# Editing a nanobody against the terminase small subunit

The target is the terminase small subunit, or possibly one domain of it: MSLTVKQEIFVQRLIEGYSQREAYKFAYDCDNMKDETIDTRASRLLKECKVSARYEELKNELKQKMFYTVEKANEDLEWIKNKAKEDIEYRGIKQANATTYLGAVKQQIDLNGITIKEAKEDIDNVIKFEIVGAKNE

Starting nanobody, numbered sequentially along the chain: QVQLVESGGGLVQAGDSLRLSCAASGRTSSIYVMGWFRQAPGKERERVASILWRGDDTDYADSVKGRFTISRDNAKRTLYLQMNTLKPEDTAVYYCAAWPFLDKDYWGQGTQVTVSS

In silico complex, binder last:
């Protein structure tokens, strides 16, 4: 069952970050209403079954867009990480390029929820390569 | 982005009918509500009618209920306002508006409607 125009406007404003009071005032005529009455009506409106269901549907769409934004953020972090890596290769390790590289890695770890366990495994792999490095000439 | 272009305004006599159109172009897929607003000289812009872009509900200002009808054709991406029994008080610039999900509101340039006595 679809919402009324006013109900749809109300939930859309909530998703945009407006308070219940401001979203209600935007969607409904409140000329003769006290703020307390507006707050009570907004709260009751959001609890209506179809309104609550639509609100959750839109929150899920917002989460999907935020996930897309996370993907963009990973792309940007990968870009700057690679630029720092190129500078390290050209000029050697300097405080600025090392800080930039490690900062980007840290932000990617936080963004993707990667654990310290993975970093520990990487350290173990480095030790193994050091032992094997004599094969390379 | 969305572009809105109104048409159908003009000079008419009291009691006449007029039909406004609003062609929407660009990224229209996320529009959830469209509507008509009007602004008379020296007055604040007021809502005339609004419609769910994907649904059956409409909403009207009390001053136009029973006289104006909002409708849409999603295939043509066009919003309509049928204005019957026009009064001199309906004289205003009429604007088409669209509200997309998580985007700014978009407005047309407006079309003049003048109703003479």
């Amino acid at each position: 069952m679809s919402l009324t125009v006013k109900q749809e406007i109300f939930v859309q404003r909530l998703i945009e970050g407006y308070s219940q009071r401001e979203a209600y005032k935007f969607a409904y005529d409140c000329d003769n209403m006290k703020d307390e009455t507006i707050d009570t009506r907004a709260s009751r409106l959001l609890k209506e079954c179809k309104v609550s269901a639509r609100y959750e549907e839109l929150k899920n769409e917002l989460k999907q867009k935020m996930f897309y934004t996370v993907e963009k953020a990973n792309e940007d972090l990968e870009w700057i990480k690679n630029k720092a890596k190129e500078d390290i290769e050209y000029r050697g390790i300097k405080q600025a390029n090392a800080t930039t590289y490690l900062g980007a890695v840290k932000q990617q770890i936080d963004l993707n929820g990667i654990t310290i366990k993975e970093a520990k495994e990487d350290i173990d792999n480095v030790i193994k390569f050091e032992i094997v490095g004599a094969k390379n000439e | 982005q969305v572009q809105l272009v109104e048409s159908g305004g003009g000079l008419v006599q009291a009691g006449d009918s007029l039909r406004l159109s609003c062609a929407a172009s660009g990224r229209t897929s996320s529009i959830y509500v469209m509507g008509w607003f009007r602004q008379a000289p020296g007055k604040e812009r007021e809502r005339v009618a609004s419609i769910l872009w994907r649904g059956d509900d409409t909403d009207y200002a009390d001053s136009v209920k029973g006289r104006f009808t909002i409708s849409r054709d999603n295939a043509k991406r066009t919003l309509y306002l049928q204005m019957n029994t026009l009064k001199p008080e309906d004289t205003a610039v009429y604007y088409c508006a669209a509200w997309p999900f998580l985007d700014k509101d978009y407005w047309g340039q407006g079309t003049q409607v003048t109703v003479s006595s």

All structures and effects on binding are computed, and none has been tested experimentally.

## Mutant 1

The nanobody gets arginine in place of Tyr32 and isoleucine in place of Leu102. Tyr32 (CDR1) rests on the target's Glu8, Ile9 and Gln12, while Leu102 (CDR3) meets its Glu16, Leu62 and Lys65.

Predicted affinity is far lower, with no reliable pose, so the starting design remains the reference. Losing the flat ring or moving the leucine's branch nearer the backbone could each spoil the packing.

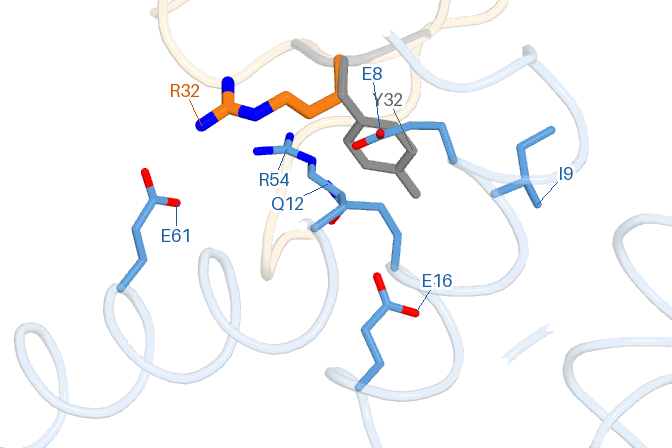
Arginine in place of Tyr32, overlaid on the earlier pose near target Glu8, Ile9 and Gln12, with the old side chain gray, the new orange and the target blue. In every panel, a dashed line is a polar contact in that particular model; the discussion ignores those that don't recur across predictions.

## Mutant 2

Next come glutamate in place of Asp57 and glycine in place of Asp103. Asp57 (CDR2) lies against target Thr4 and Val5 and hydrogen-bonds to the Val5 backbone. Asp103 (CDR3) only grazes target Glu16.

This mutant scores far below the reference and has no convincing placement. Glutamate keeps the charge but may overshoot the hydrogen bond, and glycine could loosen CDR3.

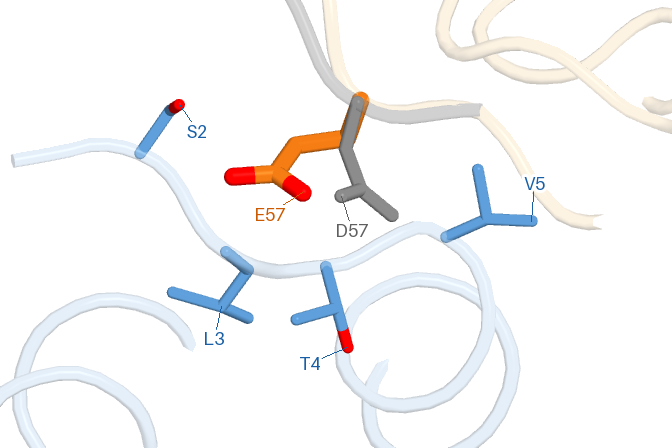
Glutamate in place of Asp57, overlaid on the earlier pose beside target Thr4 and Val5.

## Mutant 3

This one has phenylalanine in place of Leu102, beside target Leu62, and tyrosine in place of Asp105, a CDR3 residue salt-bridged to target Arg13.

The modelled interaction gets much weaker, and the pose is uncertain. Tyrosine cannot form the salt bridge, and a rigid ring may fit poorly at 102. Either could be responsible.

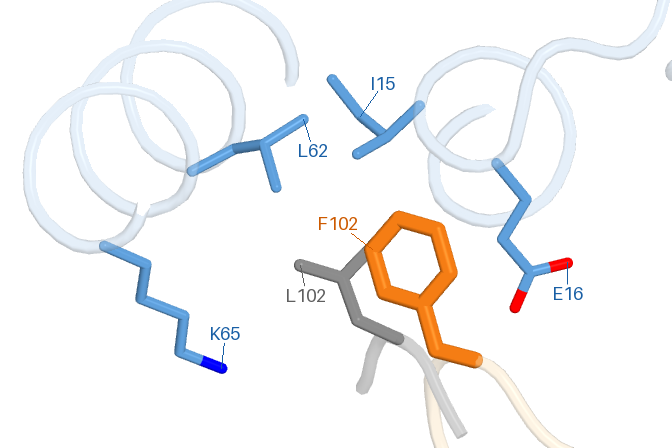
Phenylalanine in place of Leu102, with target Ile15, Glu16, Leu62 and Lys65.

## Mutant 4

Asparagine in place of Asp57 is paired with leucine in place of Asp105. These aspartates hold the target's Val5 backbone and Arg13, respectively.

The result is expected to be a far weaker binder, with no dependable pose. Asparagine has nearly aspartate's shape but accepts hydrogen bonds less strongly, and leucine cannot pair with arginine, so two anchors may suffer at once.

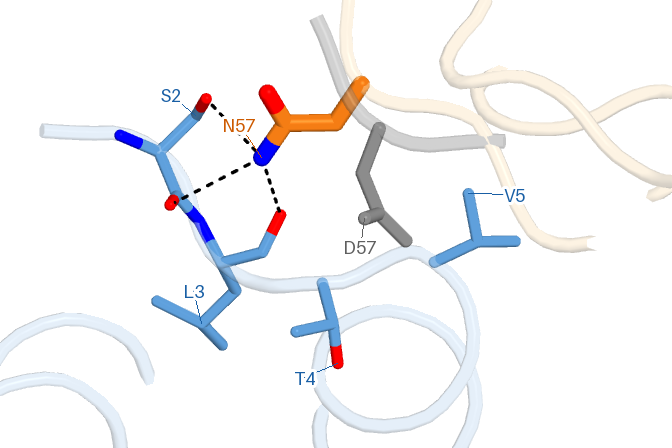
Asparagine in place of Asp57, next to target Thr4 and Val5.

## Mutant 5

The edit is methionine in place of Leu102, which contacts target Glu16, Leu62 and Lys65.

Predicted affinity is higher, and this becomes the reference. Met102 keeps Glu16 and Leu62 and trades Lys65 for Ile15, while the nanobody's Phe101 also gains Leu62. A flexible, unbranched chain probably settles more easily into this hydrophobic patch.

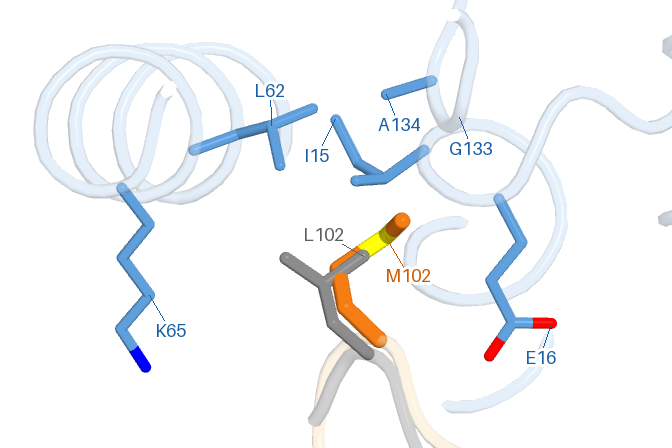
Methionine in place of Leu102, among target Ile15, Glu16, Leu62 and Lys65.

## Mutant 6

Here the nanobody carries isoleucine in place of Asp57, the hydrogen-bond partner of the target's Val5 backbone.

By the model, it is far less likely to bind, and no clear pose emerges. With only one edit, the loss belongs to position 57. Val5 sits at the start of a helix, where exposed backbone NH groups suit a carboxylate, and isoleucine presumably leaves one unsatisfied.

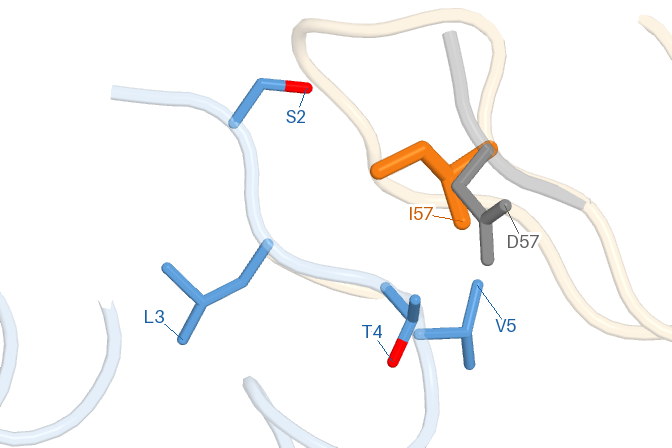
Isoleucine in place of Asp57, overlaid on the earlier pose by target Thr4 and Val5.

## Mutant 7

This mutant has glutamate in place of Asp103, which brushes target Glu16.

It scores about level with the reference, which stays. Glu103 is just as peripheral, so the extra length probably has little to act on.

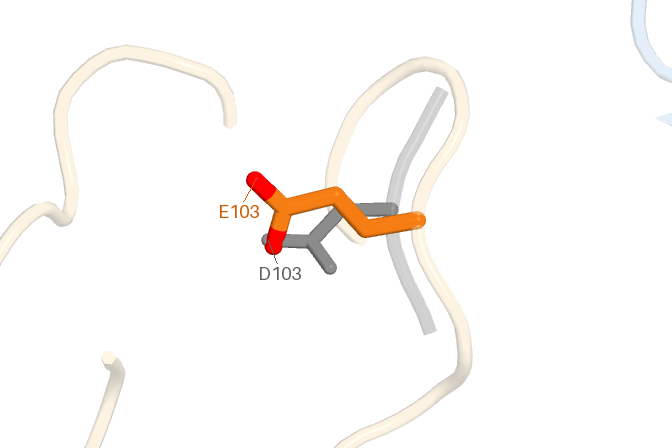
Glutamate in place of Asp103, with no target residue close enough to draw.

## Mutant 8

Histidine in place of Tyr32 comes with leucine in place of Thr58. The tyrosine covers target Glu8, Ile9 and Gln12, whereas Thr58 (CDR2) hardly reaches target Val5.

Predicted affinity drops sharply, and the model cannot place the nanobody reliably. The smaller, more polar ring may cover Ile9 poorly, though the leucine could also contribute.

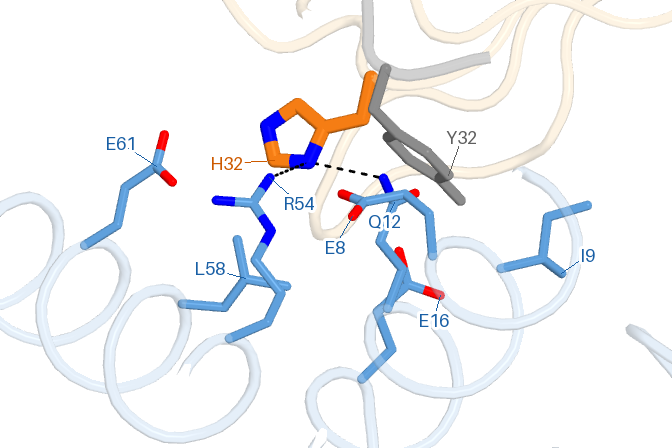
Histidine in place of Tyr32, facing target Glu8, Ile9 and Gln12.

## Mutant 9

The edits are phenylalanine in place of Tyr32, over target Glu8, Ile9 and Gln12, and glycine in place of Ser50, a CDR2 residue skimming target Val5.

The pair scores far below the reference, without a trustworthy pose. Phenylalanine lacks only the hydroxyl, which may therefore matter, but glycine might instead destabilize the strand supporting CDR2.

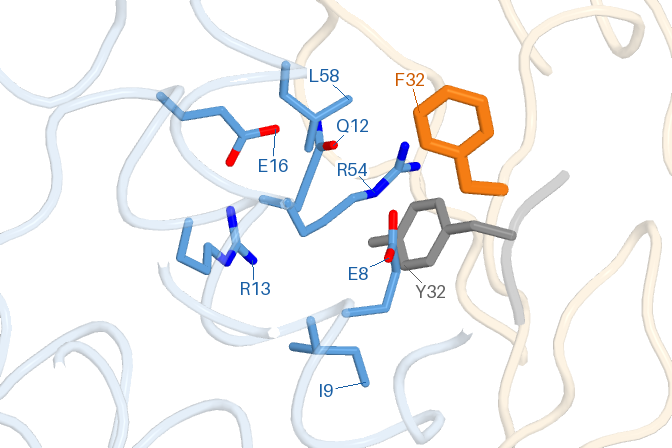
Phenylalanine in place of Tyr32, facing target Glu8, Ile9 and Gln12.

## Mutant 10

Now there is aspartate in place of Ser30 and methionine in place of Trp99. In the reference, Ser30 (CDR1) has no consistent target contact, and Trp99 (CDR3) only grazes target Arg13.

This is expected to be a stronger binder, and both edits join the reference. Met99 lies against target Ile9, Asp30 just reaches target Lys65, and the nanobody's Asp59 gains packing with target Lys6. Better hydrophobic fit or a weak charge attraction could explain it, but neither edit is tried alone.

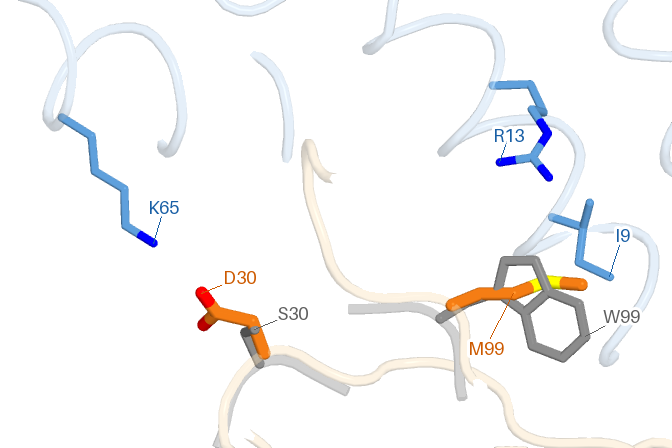
Methionine in place of Trp99 and aspartate in place of Ser30, with target Ile9, Arg13 and Lys65.

## Mutant 11

This mutant takes glutamine in place of Asp57 and glutamine in place of Asp105, the partners of the target's Val5 backbone and Arg13.

The modelled interaction is much weaker and the placement doubtful. Both sites stay polar, which suggests that aspartate's charge or short reach matters at one or both.

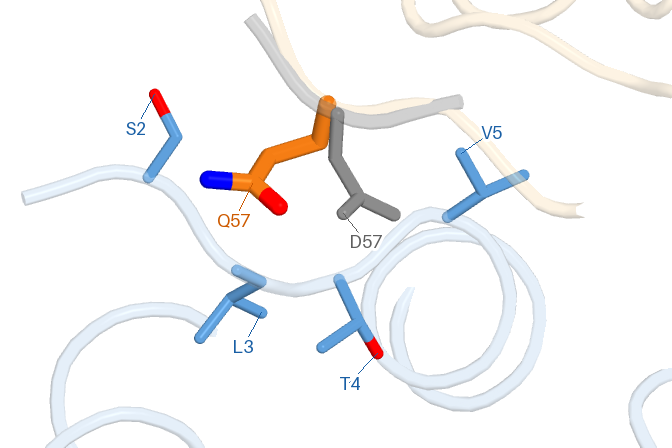
Glutamine in place of Asp57, beside target Thr4 and Val5.

## Mutant 12

The edit is valine in place of Ile51, a CDR2 residue in marginal contact with target Val5.

Predicted affinity is essentially unchanged, and the reference keeps isoleucine. Val51 is equally marginal, so the missing carbon seems to add little to the interface.

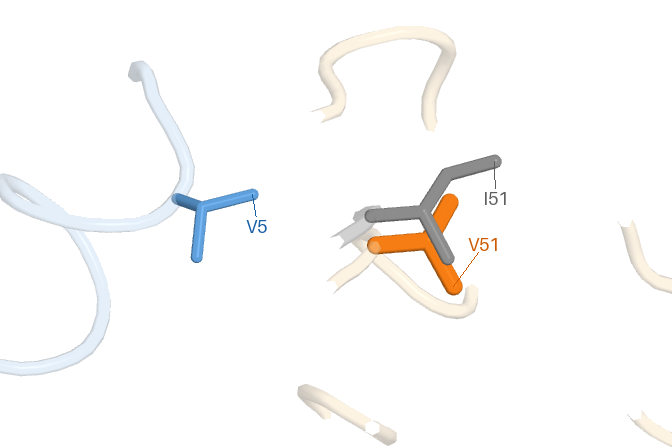
Valine in place of Ile51, near target Val5.

## Mutant 13

CDR3 gets alanine in place of Pro100, which lightly touches target Glu16.

By the model, this is about as likely to bind, and it is not carried forward. Ala100 keeps the faint contact, while the nanobody's Asp59 loses its packing with target Lys6. The loop apparently manages without proline's rigidity.

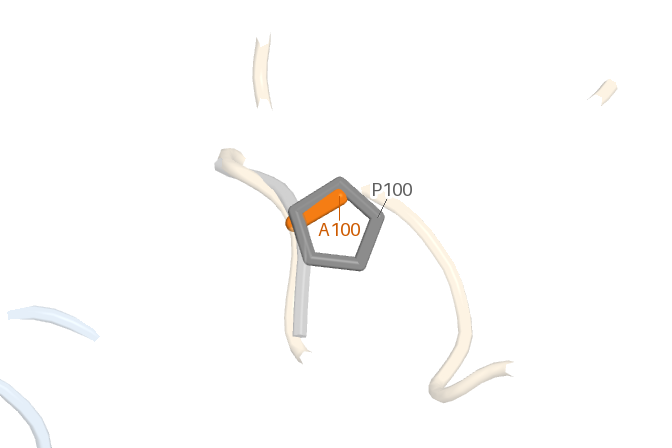
Alanine in place of Pro100, with the old nanobody overlaid on the new pose and no target residue close enough to draw.

## Mutant 14

CDR1 receives tyrosine in place of Asp30, at the fringe of target Lys65, and tryptophan in place of Tyr32, on target Glu8, Ile9 and Gln12.

The mutant is expected to be a much weaker binder, and its pose is unresolved. The larger ring may not fit at 32, or the added bulk and lost charge at 30 may interfere.

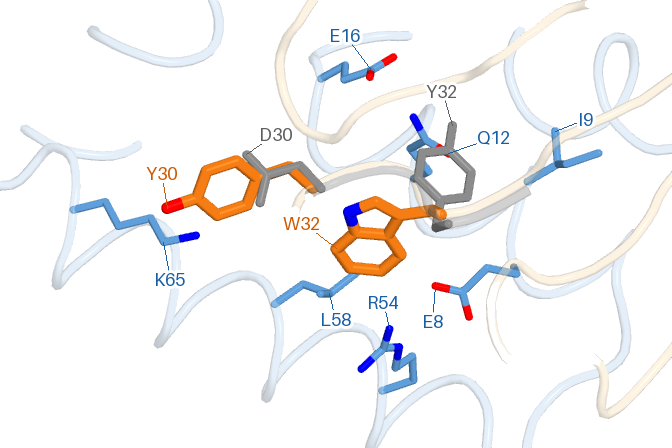
Tryptophan in place of Tyr32 and tyrosine in place of Asp30, with target Glu8, Ile9, Gln12 and Lys65.

## Mutant 15

This one combines tyrosine in place of Asp57, at the target's Val5 backbone, with arginine in place of Asp103, just touching target Glu16.

It scores far below the reference, with no credible pose. Arginine could in principle attract Glu16, but its effect is hidden, since giving up the short carboxylate at 57 may be enough to explain the loss.

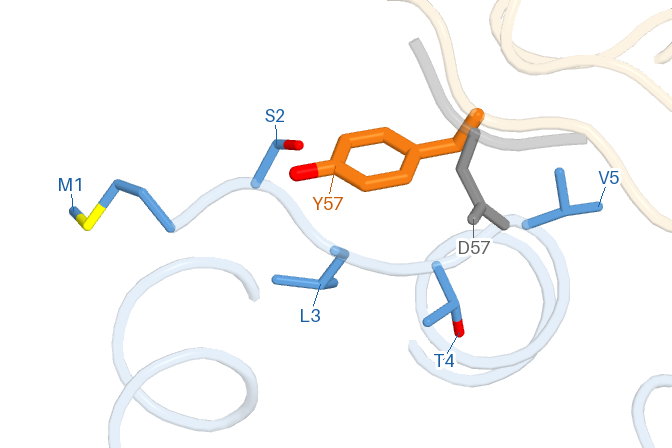
Tyrosine in place of Asp57, overlaid on the earlier pose near target Thr4 and Val5.

## Mutant 16

CDR2 gets alanine in place of Ser50 and tyrosine in place of Thr58. Both old residues have only slight contact with target Val5.

The modelled interaction gets stronger, and both edits enter the reference. The new side chains still only skim Val5, so the contacts do not explain the gain or show which edit supplies it.

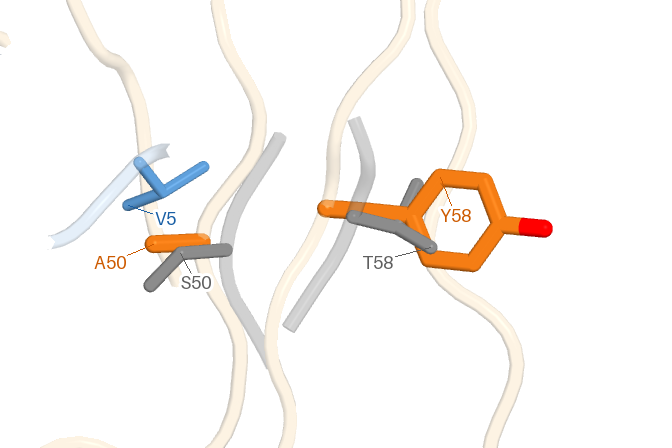
Alanine in place of Ser50 and tyrosine in place of Thr58, near target Val5.

## What the predictions favor

The best design is mutant 16, carrying Asp30, Ala50, Tyr58, Met99 and Met102. It has a confidently modelled interface and scores far above the start.

Its sequence is: QVQLVESGGGLVQAGDSLRLSCAASGRTSDIYVMGWFRQAPGKERERVAAILWRGDDYDYADSVKGRFTISRDNAKRTLYLQMNTLKPEDTAVYYCAAMPFMDKDYWGQGTQVTVSS

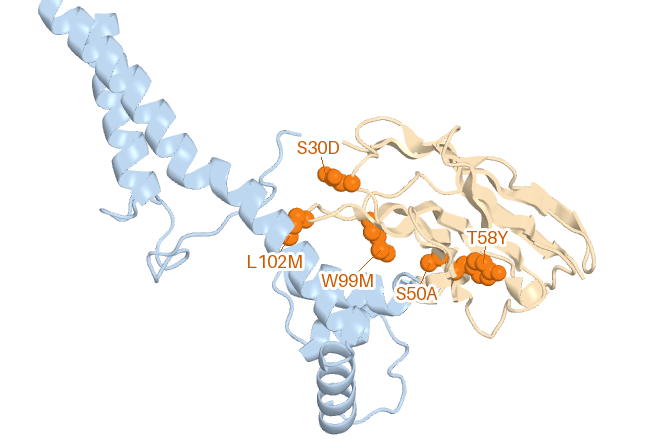
The whole final complex, with the target pale blue, the nanobody pale orange and side chains that differ from the start as orange spheres.

The predictions favor hydrophobic side chains over two target patches. The nanobody's Val33, Leu52 and Met99 gather around target Val5 and Ile9, with Tyr32 spanning Glu8, Ile9 and Gln12. Its Phe101 and Met102 share target Ile15 and Leu62, and Phe101 extends to Leu58, Glu61 and Lys65. Methionine at 102 is the only gain traced to a single edit.

Short acidic side chains supply the polar anchors: nanobody Asp57 at the target's Val5 backbone, Asp59 at Lys6 and Asp105 at Arg13. Framework Arg47 adds hydrogen bonds to the backbone of target Phe26 and Ala27. The nanobody's positions 51, 100 and 103 tolerate modest edits, and its Asp30 ends up near the like-charged target Glu61, so that aspartate's value is uncertain.

The clearest thing to avoid is replacing Asp57. Every mutant lacking Tyr32 or Asp105 also has far lower predicted affinity, so both are worth keeping, although each of those mutants carries a second edit.